# Fitting a helical minibinder to a HIRAN domain

The target, a HIRAN domain-containing protein from Bacillota, offers a site made of strands and loops, where nonpolar side chains lie among charged groups and exposed backbone. A binder has to cover the nonpolar surface while finding partners for any polar groups it strips of water. The candidate here is a helical minibinder of 87 residues.

Target sequence: MEKNSFVTITGANHYYGVKPFEVGRIIKLVKEPDNEYDMDAIRAALPYIGKIGYVANSVNTVIMGTMSAGRVYNRFGDTAHAKIMFITHAGVICELMLR

Starting binder sequence: DEEEALEEEIEELLGMFDEEEAERFRELYRDVQEYMEDREREIRREGAGDPRSRRSRKKKLRRLKEQAKDNIQAFKEFLKDNLRRQQ

Here is the predicted structure of the unmutated complex.
């Protein structure tokens, strides 16, 4: 049985905080292959307001039960959609929607 | 009553993980609950004493209650999927 992967969205405090994150909302994940700081960088975004965070890629930000950006990188092309599952102080857990 | 049933389901699922994993997921569950409690406190502080804000605050609290239910339901699904991945 094929299963979707969960990811952690982190860094929201650098943008709009947690306000754009509502359970059930669909967000867009966009790879940033030219990111100087993280070669596995995947930004999270919403229409019109833009960047809202990044898929976590460190042991300190990846919440248990989720996969790091590096582990999901090759499971989709340039972009994918994710559904917001639940929100915590440590990060926002999303289910990767693969088609 | 429905909240109590959901809590019992979550505790049952947590019991199916090994002790170390269960403890870590319990910590995450507490963080989910604390997030919702903090959001409630923020909403109750907004415009305290201003009659124009009372209706907006009530609407936000009703939405937050629905979001809290959805948040916990999603956490339950998250645990179920993680159990399946252990197999």
């Amino acid at each position: 049985m094929e299963k979707n992967s969960f990811v952690t969205i982190t860094g929201a405090n650098h943008y709009y905080g947690v306000k754009p994150f509502e359970v059930g909302r669909i967000i867009k994940l966009v790879k940033e292959p030219d990111n100087e700081y993280d070669m596995d960088a995947i930004r999270a975004a919403l229409p019109y307001i833009g960047k809202i965070g990044y898929v976590a890629n460190s042991v300190n930000t990846v919440i248990m039960g989720t996969m790091s950006a590096g582990r999901v990188y090759n499971r989709f092309g340039d972009t994918a959609h994710a559904k917001i599952m639940f929100i915590t102080h440590a990060g926002v857990i999303c289910e990767l929607m693969l088609r | 009553d429905e909240e109590e049933a959901l809590e019992e389901e979550i505790e049952e699922l947590l019991g199916m993980f090994d002790e170390e994993e269960a403890e870590r997921f319990r910590e995450l569950y507490r963080d989910v609950q604390e997030y919702m409690e903090d959001r409630e406190r923020e909403i109750r502080r907004e415009g305290a004493g201003d009659p124009r804000s009372r209706r907006s605050r009530k609407k936000k609290l009703r939405r937050l209650k629905e979001q809290a239910k959805d948040n916990i339901q999603a956490f339950k699904e998250f645990l179920k999927d993680n159990l399946r991945r252990q197999q």

All structures and outcomes are computed rather than measured, with effects on binding read from an assessment of each predicted complex.

In the starting model, binder helices 2 and 3 lie across the target's Phe86, Ile87 and Thr88 and reach the neighbouring loops. Each step makes replacements in the parent sequence, meaning the best binder so far. Target residues are always identified as such, and all others belong to the binder.

Step 1. Changing glutamate 21 to phenylalanine, leucine 28 to methionine, aspartate 38 to phenylalanine and arginine 84 to serine is predicted to be severely damaging. No reliable binding arrangement emerges. In the parent's helix 2, Leu28 rests against target Ile63, Phe86 and Thr88, and Asp38 makes a hydrogen bond to target His89 that phenylalanine cannot supply. Disturbing either could contribute.

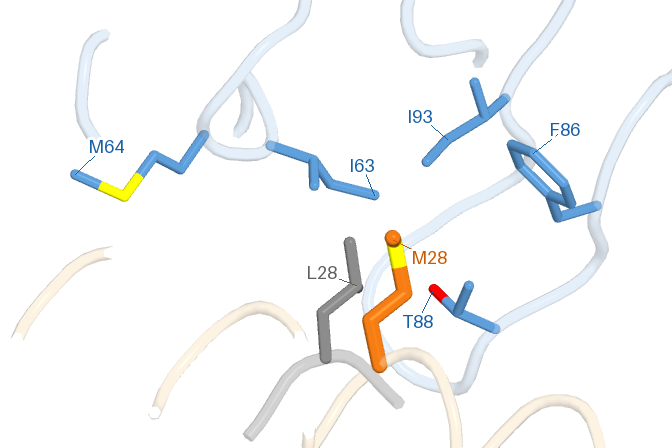
Leucine 28 to methionine is shown with target Ile63, Met64, Phe86, Thr88 and Ile93, with the old side chain gray, the new one orange and target residues blue. Dashes in these pictures mark polar contacts in a single prediction; the text goes by what most predictions agree on, which may be fewer bonds.

Step 2. Aspartate 70 to leucine, in helix 3, is predicted to strengthen binding. Both side chains touch target Val23, but leucine probably suits this nonpolar neighbour better than a carboxylate, which is costly to shield from water. Gln67 also gains a hydrogen bond to the backbone of that valine. The variant becomes the parent sequence.

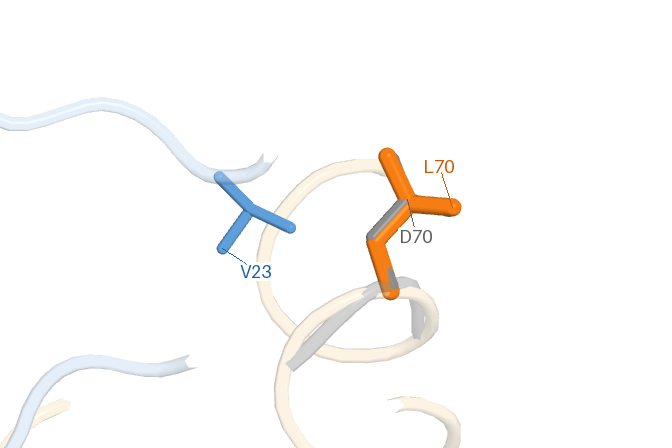
Aspartate 70 to leucine is shown beside target Val23.

Step 3. Phenylalanine 25 to methionine, leucine 28 to phenylalanine, glutamine 67 to arginine and phenylalanine 75 to leucine together bring a large predicted loss. The binder can no longer be placed with confidence. The set reshapes nonpolar contacts around target Met64 and Phe86 and replaces the newly hydrogen-bonded glutamine, so no single cause can be assigned.

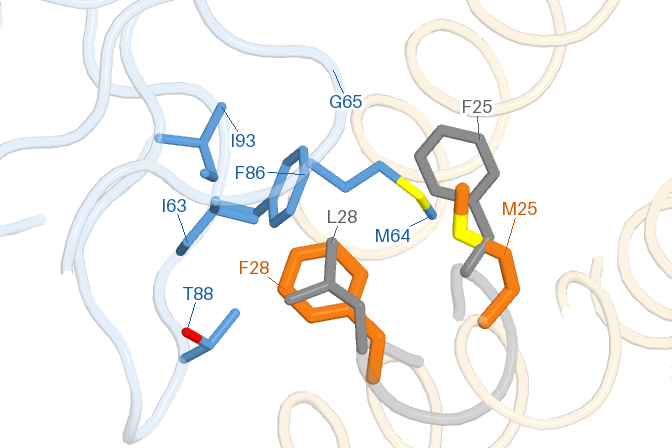
Leucine 28 to phenylalanine and phenylalanine 25 to methionine appear with target Ile63, Met64, Gly65, Phe86 and Thr88.

Step 4. With arginine 39 to lysine, arginine 63 to asparagine and glutamine 67 to phenylalanine, the design ranks far worse. Position 39 loses its contact with target Val18, and position 63 its salt bridge to target Glu22. Phe67 lies against target Val23 and Ile87 but cannot keep glutamine's hydrogen bond. The added nonpolar contact apparently fails to repay these losses.

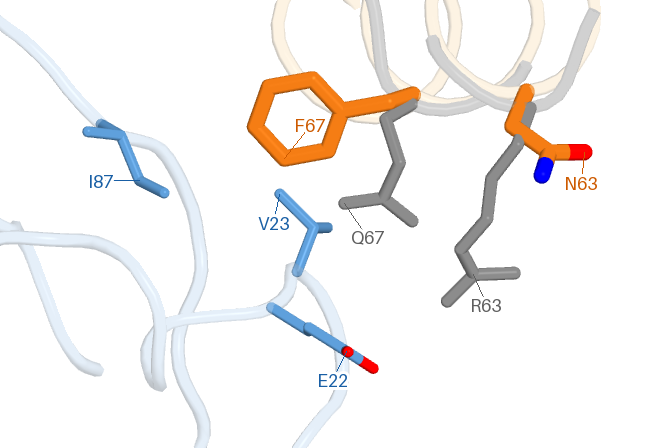
Glutamine 67 to phenylalanine and arginine 63 to asparagine appear with target Glu22, Val23 and Ile87.

Step 5. Aspartate 31 to histidine, valine 32 to glutamine and phenylalanine 75 to arginine are jointly predicted to weaken binding. His31 lacks aspartate's hydrogen bonds to the backbone of target His89 and Ala90, although Gln32 finds one to the backbone of target Ile87. Leu28 shifts away from target Ile63 and Phe86. Setting polar Gln32 and charged Arg75 against that same phenyl ring may also carry a cost.

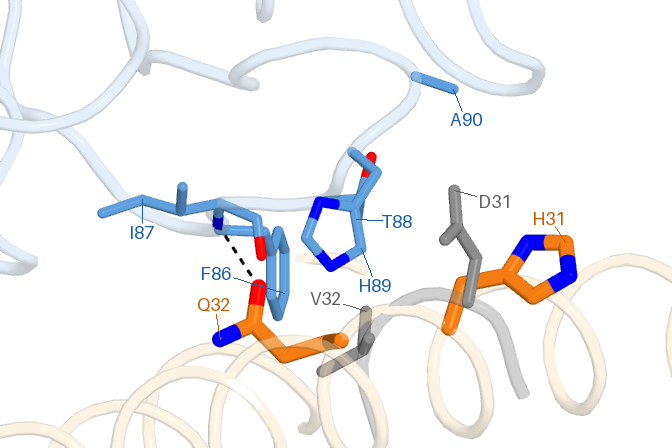
Valine 32 to glutamine and aspartate 31 to histidine are shown along target Phe86 to Ala90.

Step 6. The combination of leucine 28 to isoleucine, asparagine 71 to glutamine and asparagine 82 to arginine is predicted to be tolerated. Ile28 retains contact with target Ile63 but not Phe86 or Thr88, and Arg82 only grazes target Gly65. Gln71 preserves the hydrogen bond to the backbone of target Ile87. Conserved chemistry at positions 28 and 71 may cushion the changes, but the parent sequence stays.

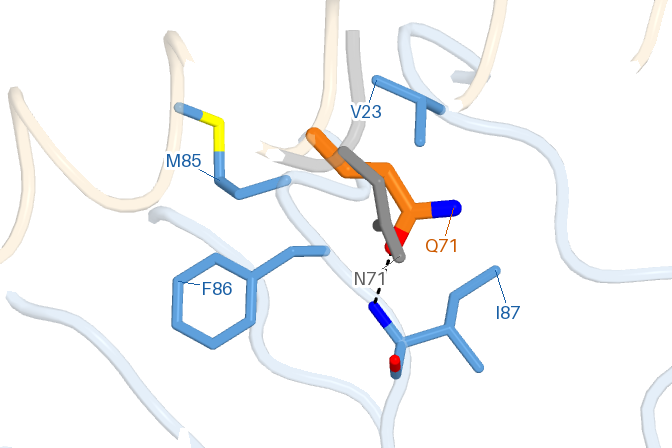
Asparagine 71 to glutamine is shown with target Val23, Met85, Phe86 and Ile87.

Step 7. Valine 32 to methionine, glutamate 34 to lysine, aspartate 38 to asparagine and phenylalanine 78 to serine produce a large predicted loss. The model yields no dependable complex. In the parent, Phe78 of helix 3 spans target Phe6, Gly65, Thr66, Phe86 and Ile93. Small, polar serine could hardly cover this patch, which makes it a plausible cause, though it is not tested alone.

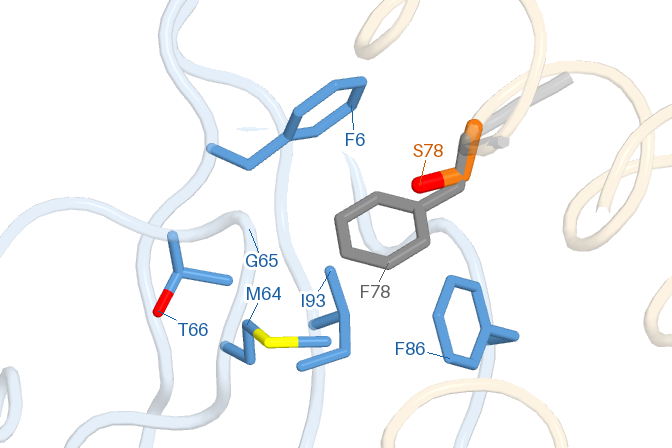
Phenylalanine 78 to serine, laid onto the earlier design's pose, is shown with target Phe6, Gly65, Thr66, Phe86 and Ile93.

Step 8. After changing glutamate 21 to proline, leucine 28 to histidine and phenylalanine 75 to isoleucine, the design ranks far worse. Its position on the target is uncertain. Histidine would bring a polar ring to leucine's place beside target Ile63 and Phe86, and proline could disturb helix 2, but neither explanation is isolated.

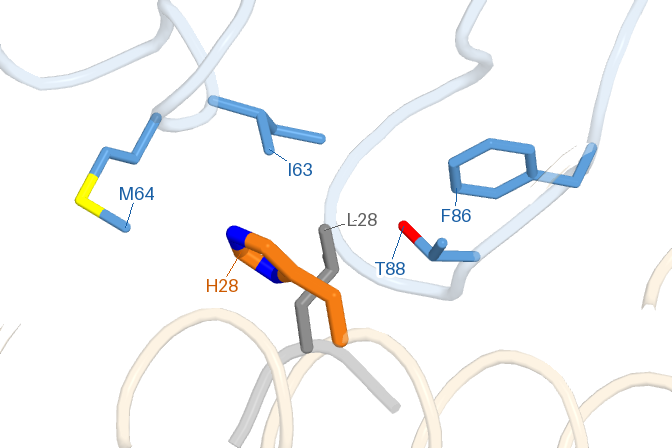
Leucine 28 to histidine appears with target Ile63, Met64, Phe86 and Thr88.

Step 9. Alanine 74 to glycine, phenylalanine 75 to alanine and glutamate 77 to lysine, all in helix 3, are together predicted to be advantageous. Glu77 has no persistent partner, whereas Lys77 lies along target Met85 and forms a salt bridge with target Glu95. Gly74 only brushes target Met85 and Phe86, while Ala75 still reaches the latter. The new charge pair is a likely contributor, and the ring at position 75 appears dispensable in this setting. All three replacements are carried forward.

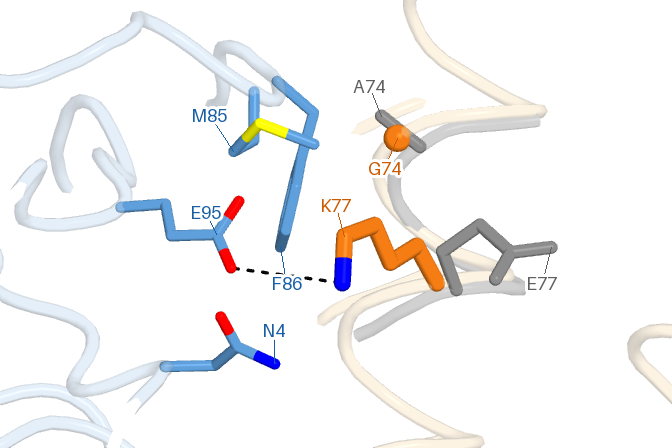
Alanine 74 to glycine and glutamate 77 to lysine appear with target Asn4, Met85, Phe86 and Glu95.

Step 10. With glutamate 21 to tyrosine, leucine 28 to glutamine and aspartate 38 to glutamate, the modelled interaction gets much weaker. Tyr21 keeps contact with target Met64, but Gln28 leaves target Phe86 and Thr88, and Glu38 loses the hydrogen bond to target His89. Phe25, Asp31 and Val32 lose contacts too, suggesting that helix 2 loosens along its length.

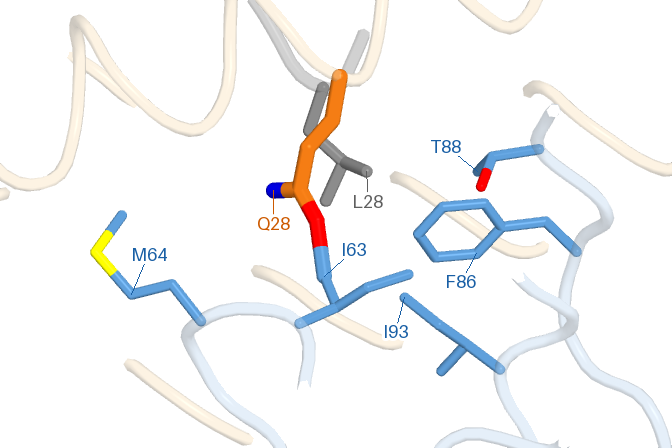
Leucine 28 to glutamine is shown with target Ile63, Met64, Phe86, Thr88 and Ile93.

Step 11. Phenylalanine 25 to isoleucine, made alone in helix 2, is predicted to weaken binding greatly. Ile25 still touches target Met64, while Asn82 loses target Gly65 and Asp31 gains a hydrogen bond to target Thr88. These small shifts do not explain so large an effect. A flat ring may fit beside this target loop better than a β-branched side chain.

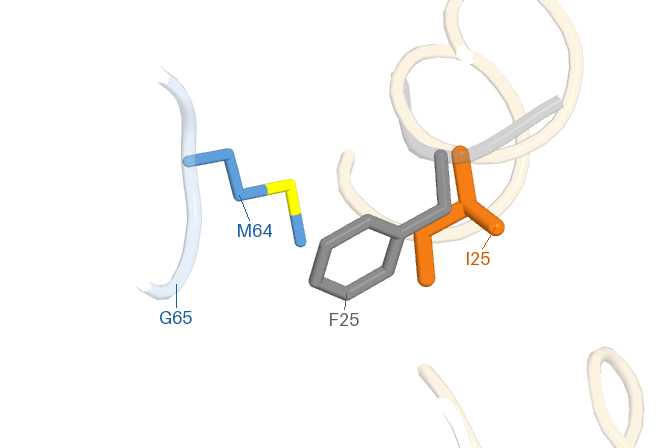
Phenylalanine 25 to isoleucine appears beside target Met64 and Gly65.

Step 12. Asparagine 71 to glutamine, now on its own, leaves predicted binding about the same. The longer amide keeps the contacts with target Val23 and Phe86 and the hydrogen bond to the backbone of target Ile87, against which it now also rests. Either amide seems to serve, and the parent sequence keeps asparagine.

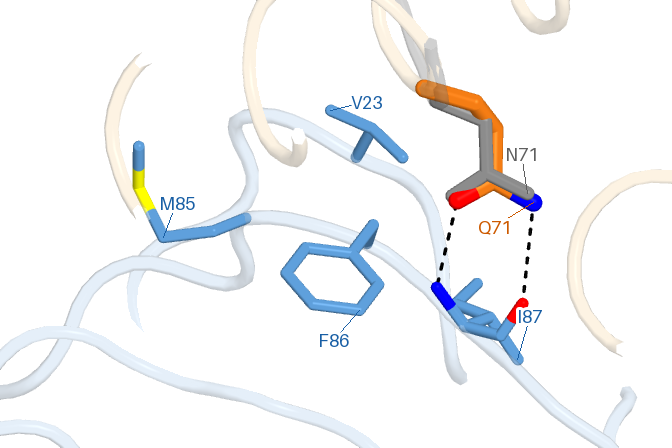
Asparagine 71 to glutamine appears among target Val23, Met85, Phe86 and Ile87.

Step 13. Glutamate 21 to aspartate, phenylalanine 25 to tyrosine, valine 32 to leucine and aspartate 81 to isoleucine give a predicted gain. Ile81 removes a negative charge near target Glu95 and lies against target Asn4 and Phe6. Leu32 keeps valine's partners, target Phe86 and Thr88, perhaps filling the space better, while Asp21 and Tyr25 stay on target Met64. Hydrogen bonds rearrange around target His89, and Arg85 gains one to the backbone of target Lys3. Relief of repulsion may help, but the credit belongs to the whole set, which enters the parent sequence.

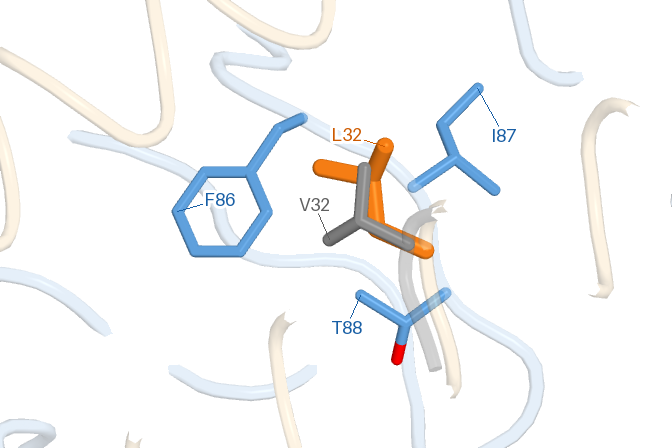
Valine 32 to leucine is shown with target Phe86, Ile87 and Thr88.

Step 14. Returning tyrosine 25 to phenylalanine is predicted to be tolerated. Either ring contacts target Met64, though the backbone hydrogen bond between Asp31 and target His89 disappears. The hydroxyl therefore seems to contribute little to the preceding gain. Tyrosine is retained.

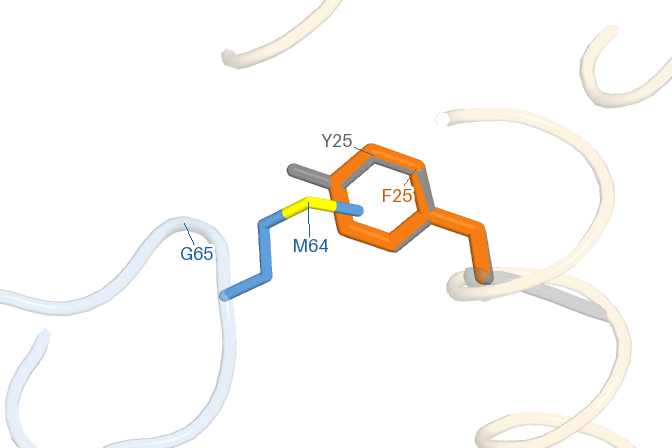
Tyrosine 25 to phenylalanine is shown beside target Met64 and Gly65.

Step 15. Arginine 62 to alanine ranks about level with the parent sequence. Neither side chain at this helix 3 position engages the target consistently, which probably explains the indifference. The replacement is not kept.

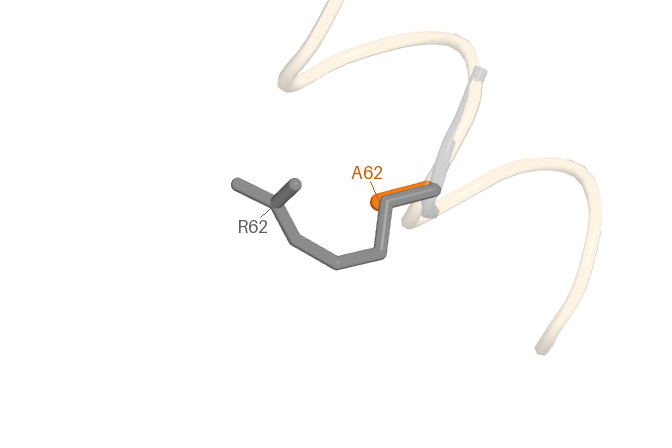
Arginine 62 to alanine is shown, with no target residue near enough to draw.

Step 16. Tyrosine 35 to threonine leaves the modelled interaction essentially as strong as before. This helix 2 position gives up packing against target Val18 and His89 but still touches target Ile87 and Thr88. Both Thr35 and Asp31 form new hydrogen bonds with the histidine, which may offset the missing ring. The parent sequence is unchanged.

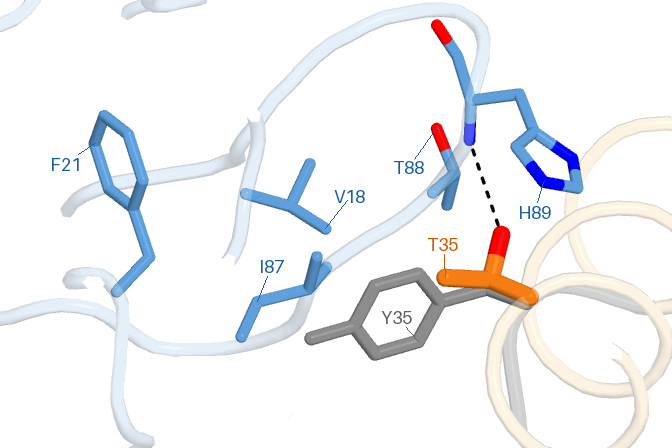
Tyrosine 35 to threonine appears with target Val18, Phe21, Ile87, Thr88 and His89.

Step 17. Arginine 24 to glutamine, glycine 49 to serine and arginine 63 to histidine are predicted to be neutral as a set. Gln24 maintains contact with target Met64, and loop position 49 stays out of the interface. His63 hydrogen-bonds to target Glu22, whereas Arg63 in this parent has no lasting partner, but no net benefit is evident. None is carried forward.

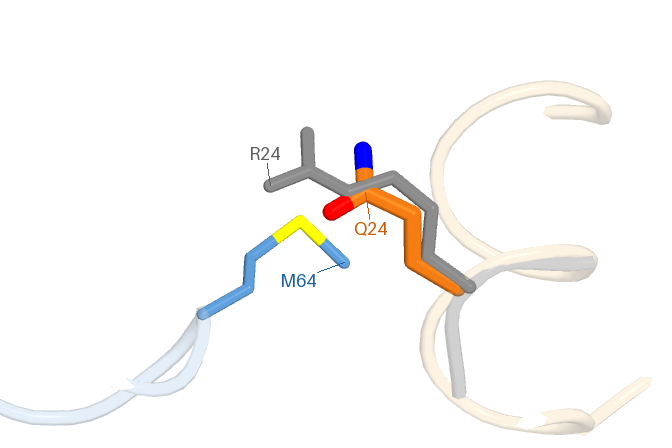
Arginine 24 to glutamine is shown beside target Met64.

Step 18. Aspartate 31 to tryptophan, leucine 32 to phenylalanine, arginine 39 to lysine and asparagine 71 to threonine are together predicted to be highly damaging. Trp31 spreads over target Ile87, Thr88 and His89, but Phe32 and Leu28 both lose target Phe86. Thr71 lacks the hydrogen bond to the backbone of target Ile87. The bulky rings may displace helix 2 just as helix 3 loses a polar anchor.

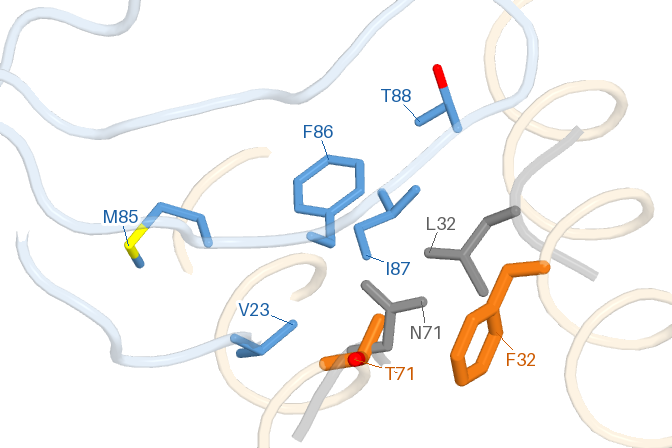
Asparagine 71 to threonine and leucine 32 to phenylalanine appear with target Val23 and Met85 to Thr88.

The best design overall is that of step 13, which also carries the replacements from steps 2 and 9. It ranks far better than the starting binder, and its interface is predicted with confidence.

Final binder sequence: DEEEALEEEIEELLGMFDEEDAERYRELYRDLQEYMEDREREIRREGAGDPRSRRSRKKKLRRLKEQAKLNIQGAKKFLKINLRRQQ

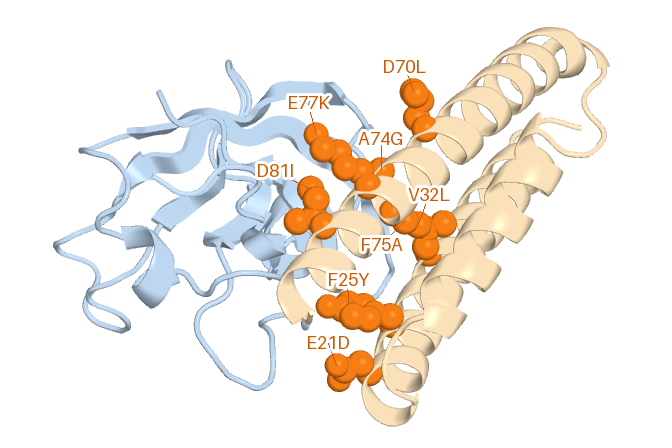
The whole final complex shows the target in pale blue and the binder in pale orange, with side chains that differ from the start as orange spheres.

The predictions favor a nonpolar centre around target Phe86, supplied by Leu28, Leu32, Phe78 and a residue as small as alanine at position 75. Single replacements give the firmest lessons: leucine is preferred to aspartate at position 70, facing target Val23, and phenylalanine or tyrosine to isoleucine at position 25, facing target Met64.

Around this centre, the models favor hydrogen bonds to the target's backbone, from Gln67 to target Val23 and from either amide at position 71 to target Ile87. Asp31, Asp38 and tyrosine or threonine at position 35 engage target His89. Near target Glu95, the favored combinations have a positive side chain at position 77 and a nonpolar one in place of the acid at 81.

The predictions argue against polar or aromatic residues at positions 28 and 32, against a small polar residue at 78, and against giving up the hydrogen bonds at 38, 67 and 71. Even methionine at 28 or 32 occurs only in designs that rank far worse. These cautions are less certain, because each rests on replacements made in combination.